Designing a minibinder against Halobacillus glutaredoxin

The target is glutaredoxin from Halobacillus: MADVVLFSKKNCGLCDEVRELLSLFEVSIKELDIEKDPVLQEKYMLEIPVVKIGGEELDYRSIDYFELEKRLQ

The starting binder is: PSLDDEFQAIIDEESARMESAVLNGGSIADVVNQFDNSMREVADSRIAAARAAGEDAEREIRRIRASQSRHEKRGLERLRDTIRRVRRRLAQ

Structure prediction before any mutation:
Amino acid sequence: MADVVLFSKKNCGLCDEVRELLSLFEVSIKELDIEKDPVLQEKYMLEIPVVKIGGEELDYRSIDYFELEKRLQ
Amino acid sequence: PSLDDEFQAIIDEESARMESAVLNGGSIADVVNQFDNSMREVADSRIAAARAAGEDAEREIRRIRASQSRHEKRGLERLRDTIRRVRRRLAQ
Repeated sequence: MADVVLFSKKNCGLCDEVRELLSLFEVSIKELDIEKDPVLQEKYMLEIPVVKIGGEELDYRSIDYFELEKRLQ
Repeated sequence: PSLDDEFQAIIDEESARMESAVLNGGSIADVVNQFDNSMREVADSRIAAARAAGEDAEREIRRIRASQSRHEKRGLERLRDTIRRVRRRLAQ
């Protein structure tokens, strides 16, 4: 079992895509809006969507159904 | 202009805005937000048109979303590369 965090922001098309992918899995997701935290915004604004699973971070370059399936199922 | 031309124009425009923001101490976050907003507006407009046209709308919507996704990734890489290039120049 893995803790799943999604770093995202509003009006982000790639973030919407990843949110949809994550909905295919029976996992609890904690979504953090990077625009509400200046530290998160500086760290992630050009990297989101970022999914953090068990200490590992996947960004938009790495996220697809296959990579999520390997880690969540 | 084609859908791809519209997305590419946004990438080109926001890349130029990013260069200016980095050189002049402007907001990198504002450029990224405008990039995201512009990409979404084009995609939403084309999706709405596809739905109004009716037949085979779902296939066309999938094509629009795939193009949007591809160009958003390309655009983020371009914006990141622009930041790195300009910062390297300023550090010299």

Every structure and outcome here is a computed prediction of the interface, and none is a laboratory measurement.

What does R40→E/Q68→K/E77→D/L79→F do to the starting binder?

Result: The variant scores about level with its parent, the best design so far, which stays in place. F79 sits more fully against the target's L46, while binder V32 loses touch with it. D77 still hydrogen-bonds to the target's Y60 but gives up the salt bridge to R61. E40 only grazes the target's N11, and K68 remains peripheral. Gains and losses may cancel.

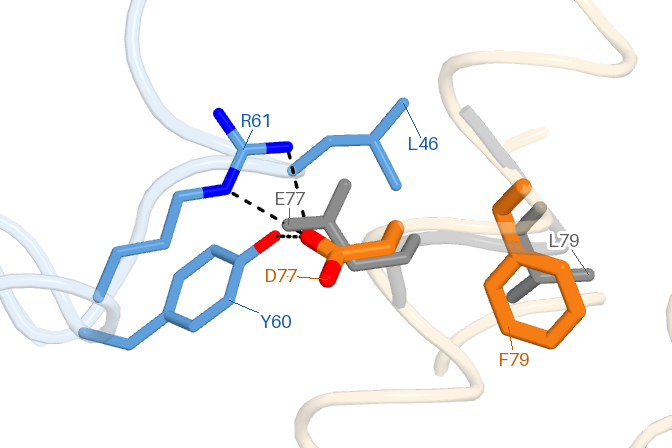
E77→D and L79→F near the target's L46, Y60 and R61, with old side chains gray, new ones orange and target residues blue. Dashes in these pictures mark polar contacts in a single prediction; only those that persist from model to model count as bonds in the text.

How does A29→P, in the binder's second helix, fare?

Result: The modelled interface deteriorates sharply. Proline presses against the target's Q41 and M45, which alanine only brushed, but binder V32 loses its contact with the target's L46. The rigid ring may shift how this helix sits.

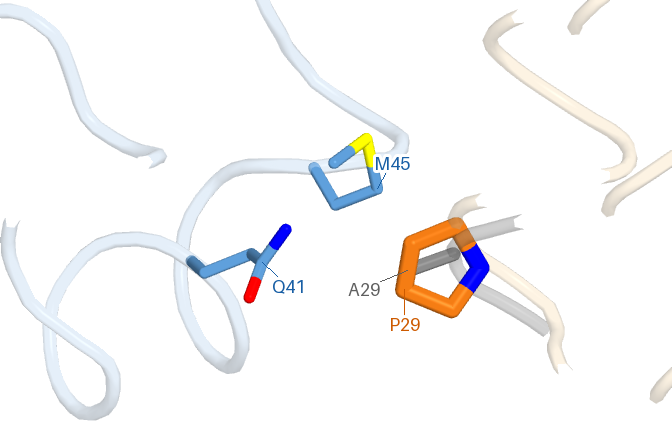
A29→P beside the target's Q41 and M45.

What about N33→Q, a turn farther along?

Result: This variant scores far below the parent. N33 hydrogen-bonds to the target's K9, whereas with glutamine the binder has no reliable placement. The amide is the same but reaches one carbon farther, which suggests that length matters here.

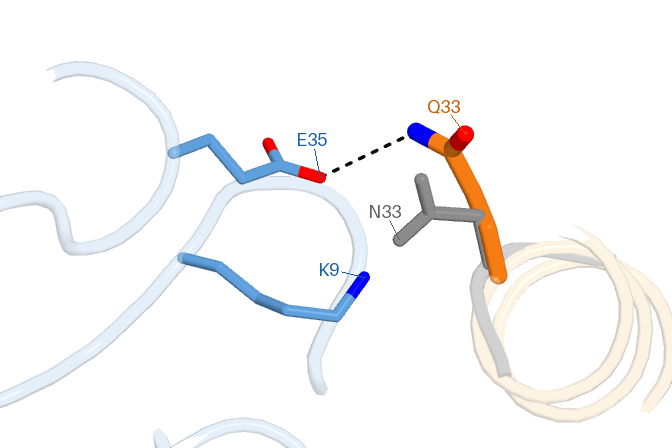
N33→Q with the target's K9 and E35.

And N33→D, which keeps the length and adds a charge?

Result: Predicted binding is much weaker. Aspartate forms a salt bridge with the target's K9 but also lies close to its negative E35. Binder R40 meanwhile trades its hydrogen bond to the target's N11 for a salt bridge to D16. A short, neutral amide seems the better fit between opposite charges.

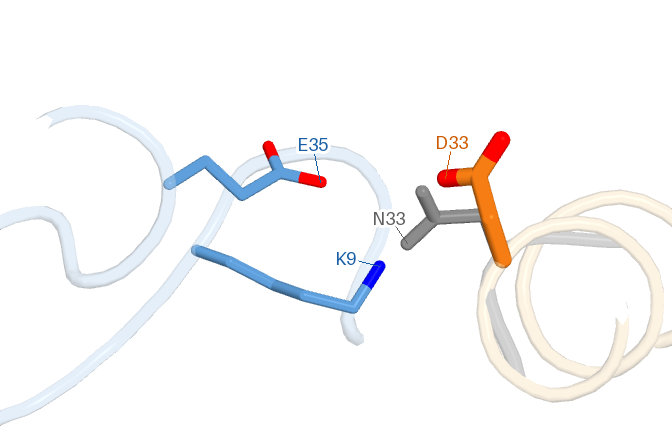
N33→D near the target's K9 and E35.

What happens with I28→W?

Result: The score falls far below the parent's. Isoleucine rests against M45 in a target loop, and the tryptophan variant finds no dependable pose. The large indole may not fit where the compact, branched side chain does.

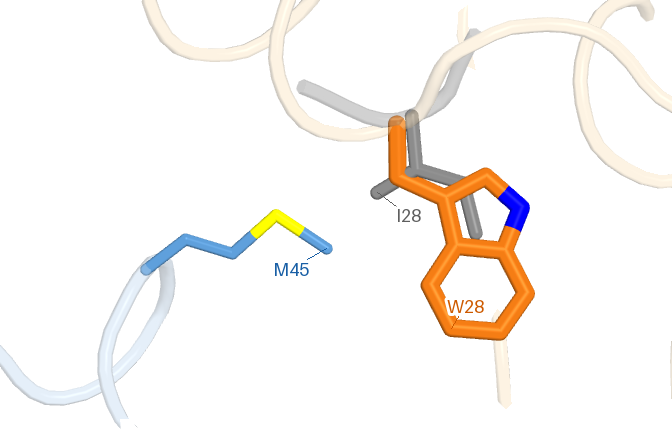
I28→W near the target's M45, with the variant laid onto the parent's pose.

How does E72→W play out in the binder's third helix?

Result: The modelled interface is essentially unchanged in quality, and the parent is kept. Glutamate lies against the target's G13 and L14 and hydrogen-bonds to the L14 backbone. Tryptophan loses that bond but extends the contact to C12, so added surface may make up for it.

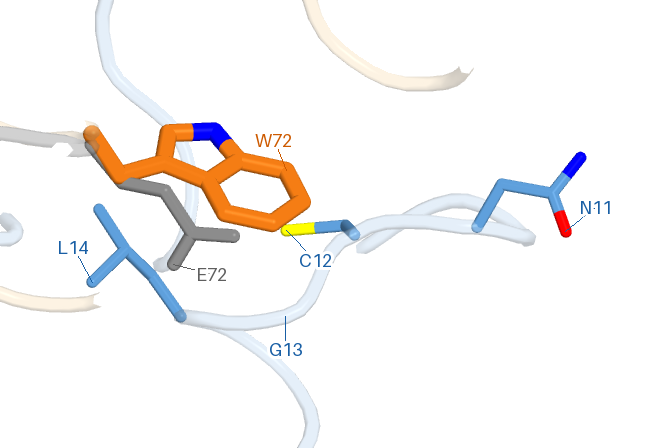
E72→W beside the target's N11, C12, G13 and L14.

What does the neighbouring substitution K73→A do?

Result: The variant is predicted to bind far more weakly. Alanine still touches the target's L14 and Y60, as lysine did, so the contacts alone do not explain the drop. Lysine's long chain or its charge may supply something a methyl group cannot.

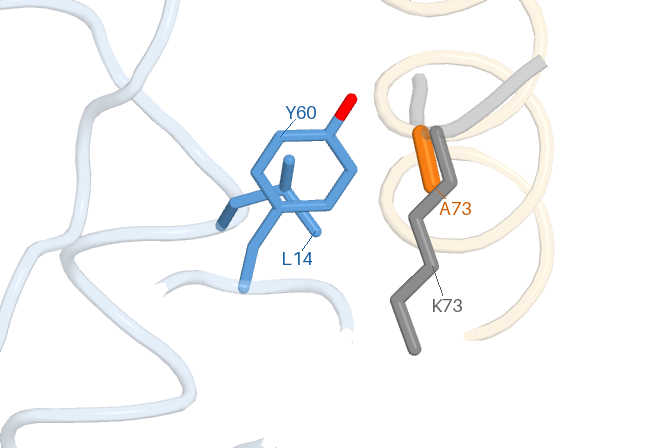
K73→A with the target's L14 and Y60.

What comes of R40→H/Q68→K/K73→L/L76→V?

Result: The modelled interface deteriorates badly. H40 touches the target's N11 without arginine's hydrogen bond, and K68 makes no lasting contact. L73 stays against the target's L14 and Y60, and V76 against Y60, while binder I28 loses the target's M45. Replacing K73 is a suspect, but no single substitution can be blamed.

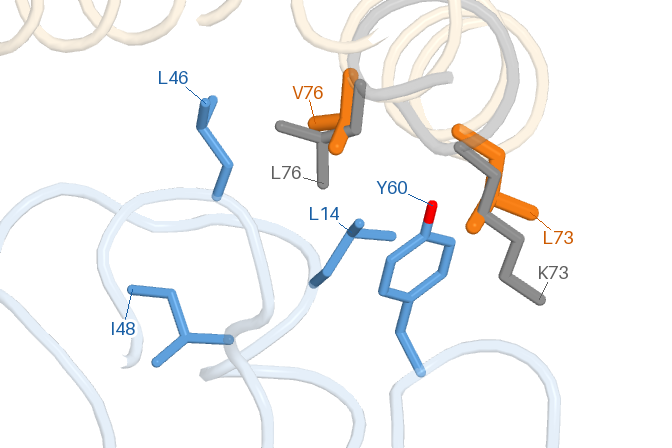
L76→V and K73→L near the target's L14, L46, I48 and Y60.

How does D36→E, in the second helix, compare?

Result: It scores below the parent. The salt bridge to the target's K9 survives, but binder N37 and R40 lose their hydrogen bonds to the target's N11, and binder E72 leaves its G13. The longer acid may hold the salt bridge at the cost of nudging nearby residues out of place.

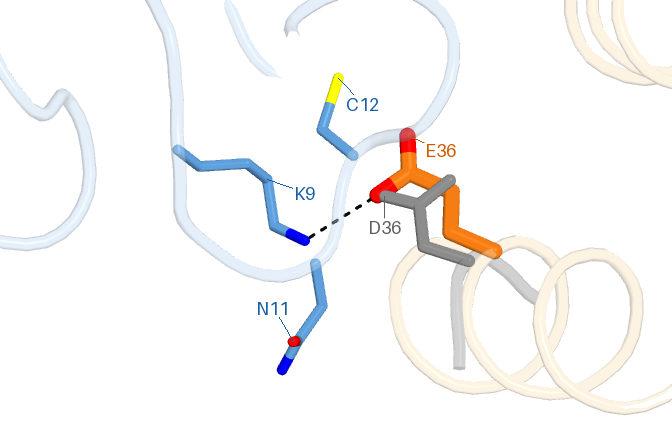
D36→E with the target's K9, N11 and C12.

What about the long but uncharged side chain of K73→Q?

Result: Predicted binding weakens greatly. Glutamine keeps contact with the target's L14 and Y60, but binder E77 loses its hydrogen bond to Y60, and R40 shifts its bonding from the target's N11 to C12 and D16. Alanine, leucine and glutamine all lack lysine's charge and full reach, so either could be what counts.

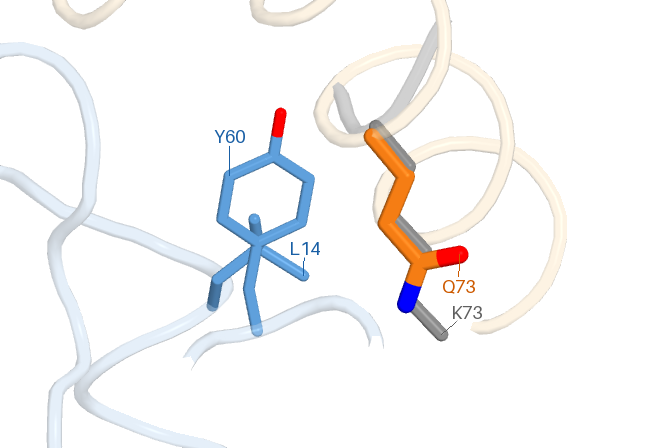
K73→Q beside the target's L14 and Y60.

What follows from reversing a charge with E72→K?

Result: The variant lands far below the parent, and the prediction no longer settles on a pose. Glutamate met the target's G13 and L14 at the start of a helix, where exposed backbone NH groups generally favor negative charge. Since neutral tryptophan is tolerated, the positive charge is the likely problem.

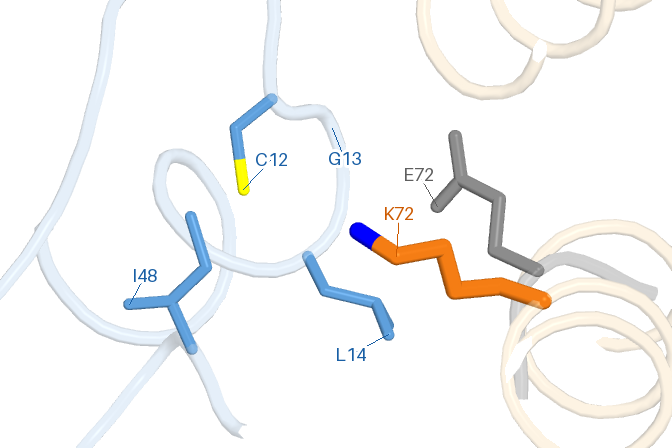
E72→K near the target's C12, G13, L14 and I48.

How does L76→Y, in the third helix, fare?

Result: The modelled interface improves, and this variant becomes the parent. Leucine touched only the target's Y60, while tyrosine also reaches L14, L46 and I48. Binder V32, L79 and R80 gain contacts with the target's M45, L46 and E47, respectively. The ring appears to fill a hydrophobic patch that leucine left partly uncovered.

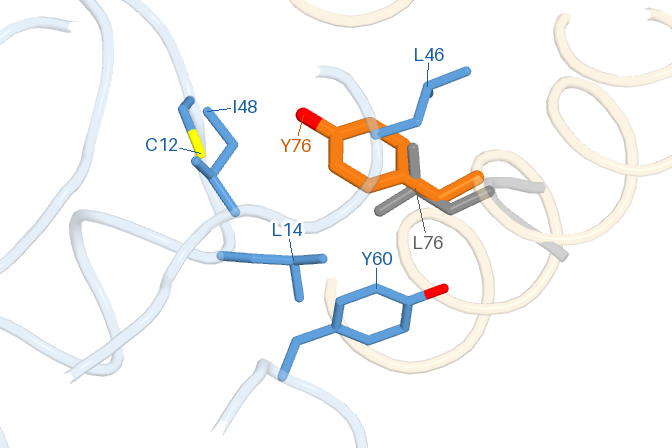
L76→Y among the target's C12, L14, L46, I48 and Y60.

What does E72→R/Y76→W/E77→R/L79→A do to this parent?

Result: It is predicted to bind far more weakly, with no trustworthy pose. R72 echoes the positive charge of E72→K, and R77 replaces an acid that paired with the target's R61. W76 adds bulk to the hydrophobic patch, while A79 trims a side chain that met the target's L46. Any of these could contribute.

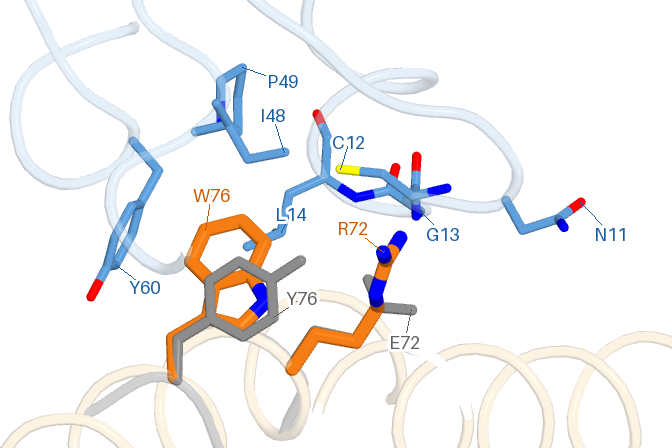
Y76→W and E72→R near the target's C12, L14, I48 and Y60, with the variant laid onto the parent's pose.

And what of A29→P/R40→L/E41→A/R84→E?

Result: This variant scores above the parent and replaces it. L40 rests against the target's N11, which R40 only skimmed in the Y76 design, and P29 contacts the target's M45. Binder positions 41 and 84 make no steady target contact before or after. Proline was very costly alone in the starting binder, so its effect seems to depend on context. The gain cannot be assigned to any one substitution.

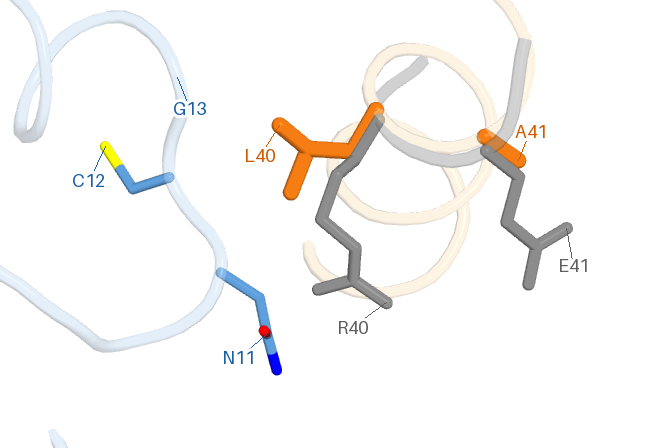
R40→L and E41→A near the target's N11, C12 and G13.

What happens with Q68→R, at the edge of the interface?

Result: The modelled interface deteriorates. Glutamine grazed the target's G13, and arginine brushes N11 and C12 as well. Binder N37, E72 and R80 even gain hydrogen bonds to the target, so the contacts do not account for the decline.

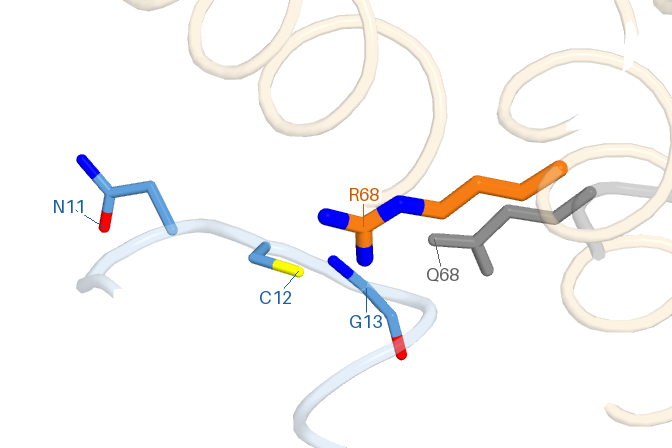
Q68→R beside the target's N11, C12 and G13.

How does R80→N, in the third helix, compare?

Result: Predicted binding is about the same, so the parent stays. Arginine touched the target's L46 and formed a salt bridge with E47, but lay near the like charge of R61. Asparagine drops both charge interactions and hydrogen-bonds to the L46 backbone. Binder E77 loses its salt bridge to the target's R61, and I28 its contact with M45. The trade appears roughly even.

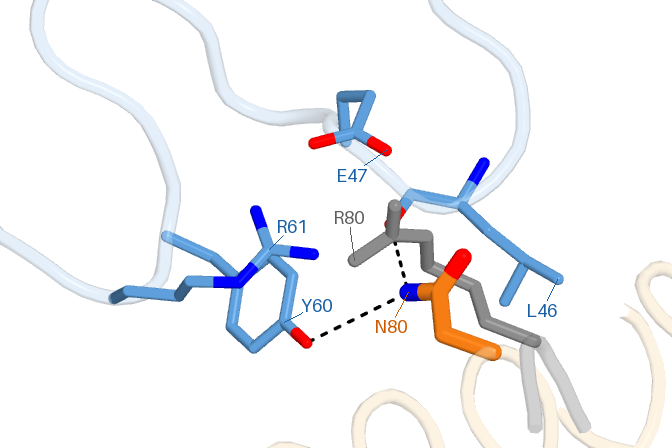
R80→N with the target's L46, E47, Y60 and R61.

The best design overall carries A29→P/R40→L/E41→A/L76→Y/R84→E. It scores above the starting binder, and its interface is predicted with confidence.

Its sequence is: PSLDDEFQAIIDEESARMESAVLNGGSIPDVVNQFDNSMLAVADSRIAAARAAGEDAEREIRRIRASQSRHEKRGYERLRDTIERVRRRLAQ

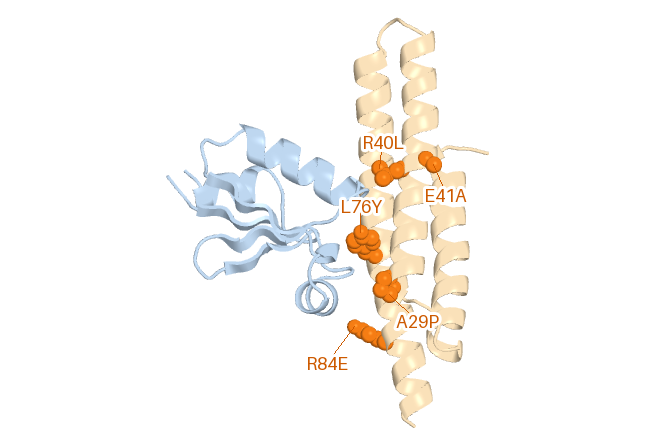
The final complex, with the target pale blue, the binder pale orange and the side chains that differ from the start as orange spheres.

The predictions favor a binder that covers the target's hydrophobic L14, L46, I48 and Y60. Tyrosine at binder position 76 reaches across this patch and is the only substitution that improves the modelled interface by itself. Around it, binder I28, P29 and V32 meet the target's M45, V32 and L79 meet its L46, and L40 meets its N11. P29 and L40 are supported only as part of a combination.

At the polar edge, the predictions favor short side chains: a neutral N33 bonding to the target's K9 and E35, and an acidic D36 paired with K9. On the binder's third helix, they favor lysine at 73 against the target's L14 and Y60, and accept glutamate or tryptophan at 72. Binder S69 bonds to the target's E17, and E77 to its Y60 and R61, though neither is tested alone. Position 80 takes arginine or asparagine.

The modelled outcomes argue against tryptophan at binder position 28, extra length at 33 or 36, negative charge at 33, arginine at 68, positive charge at 72, and giving up the lysine at 73.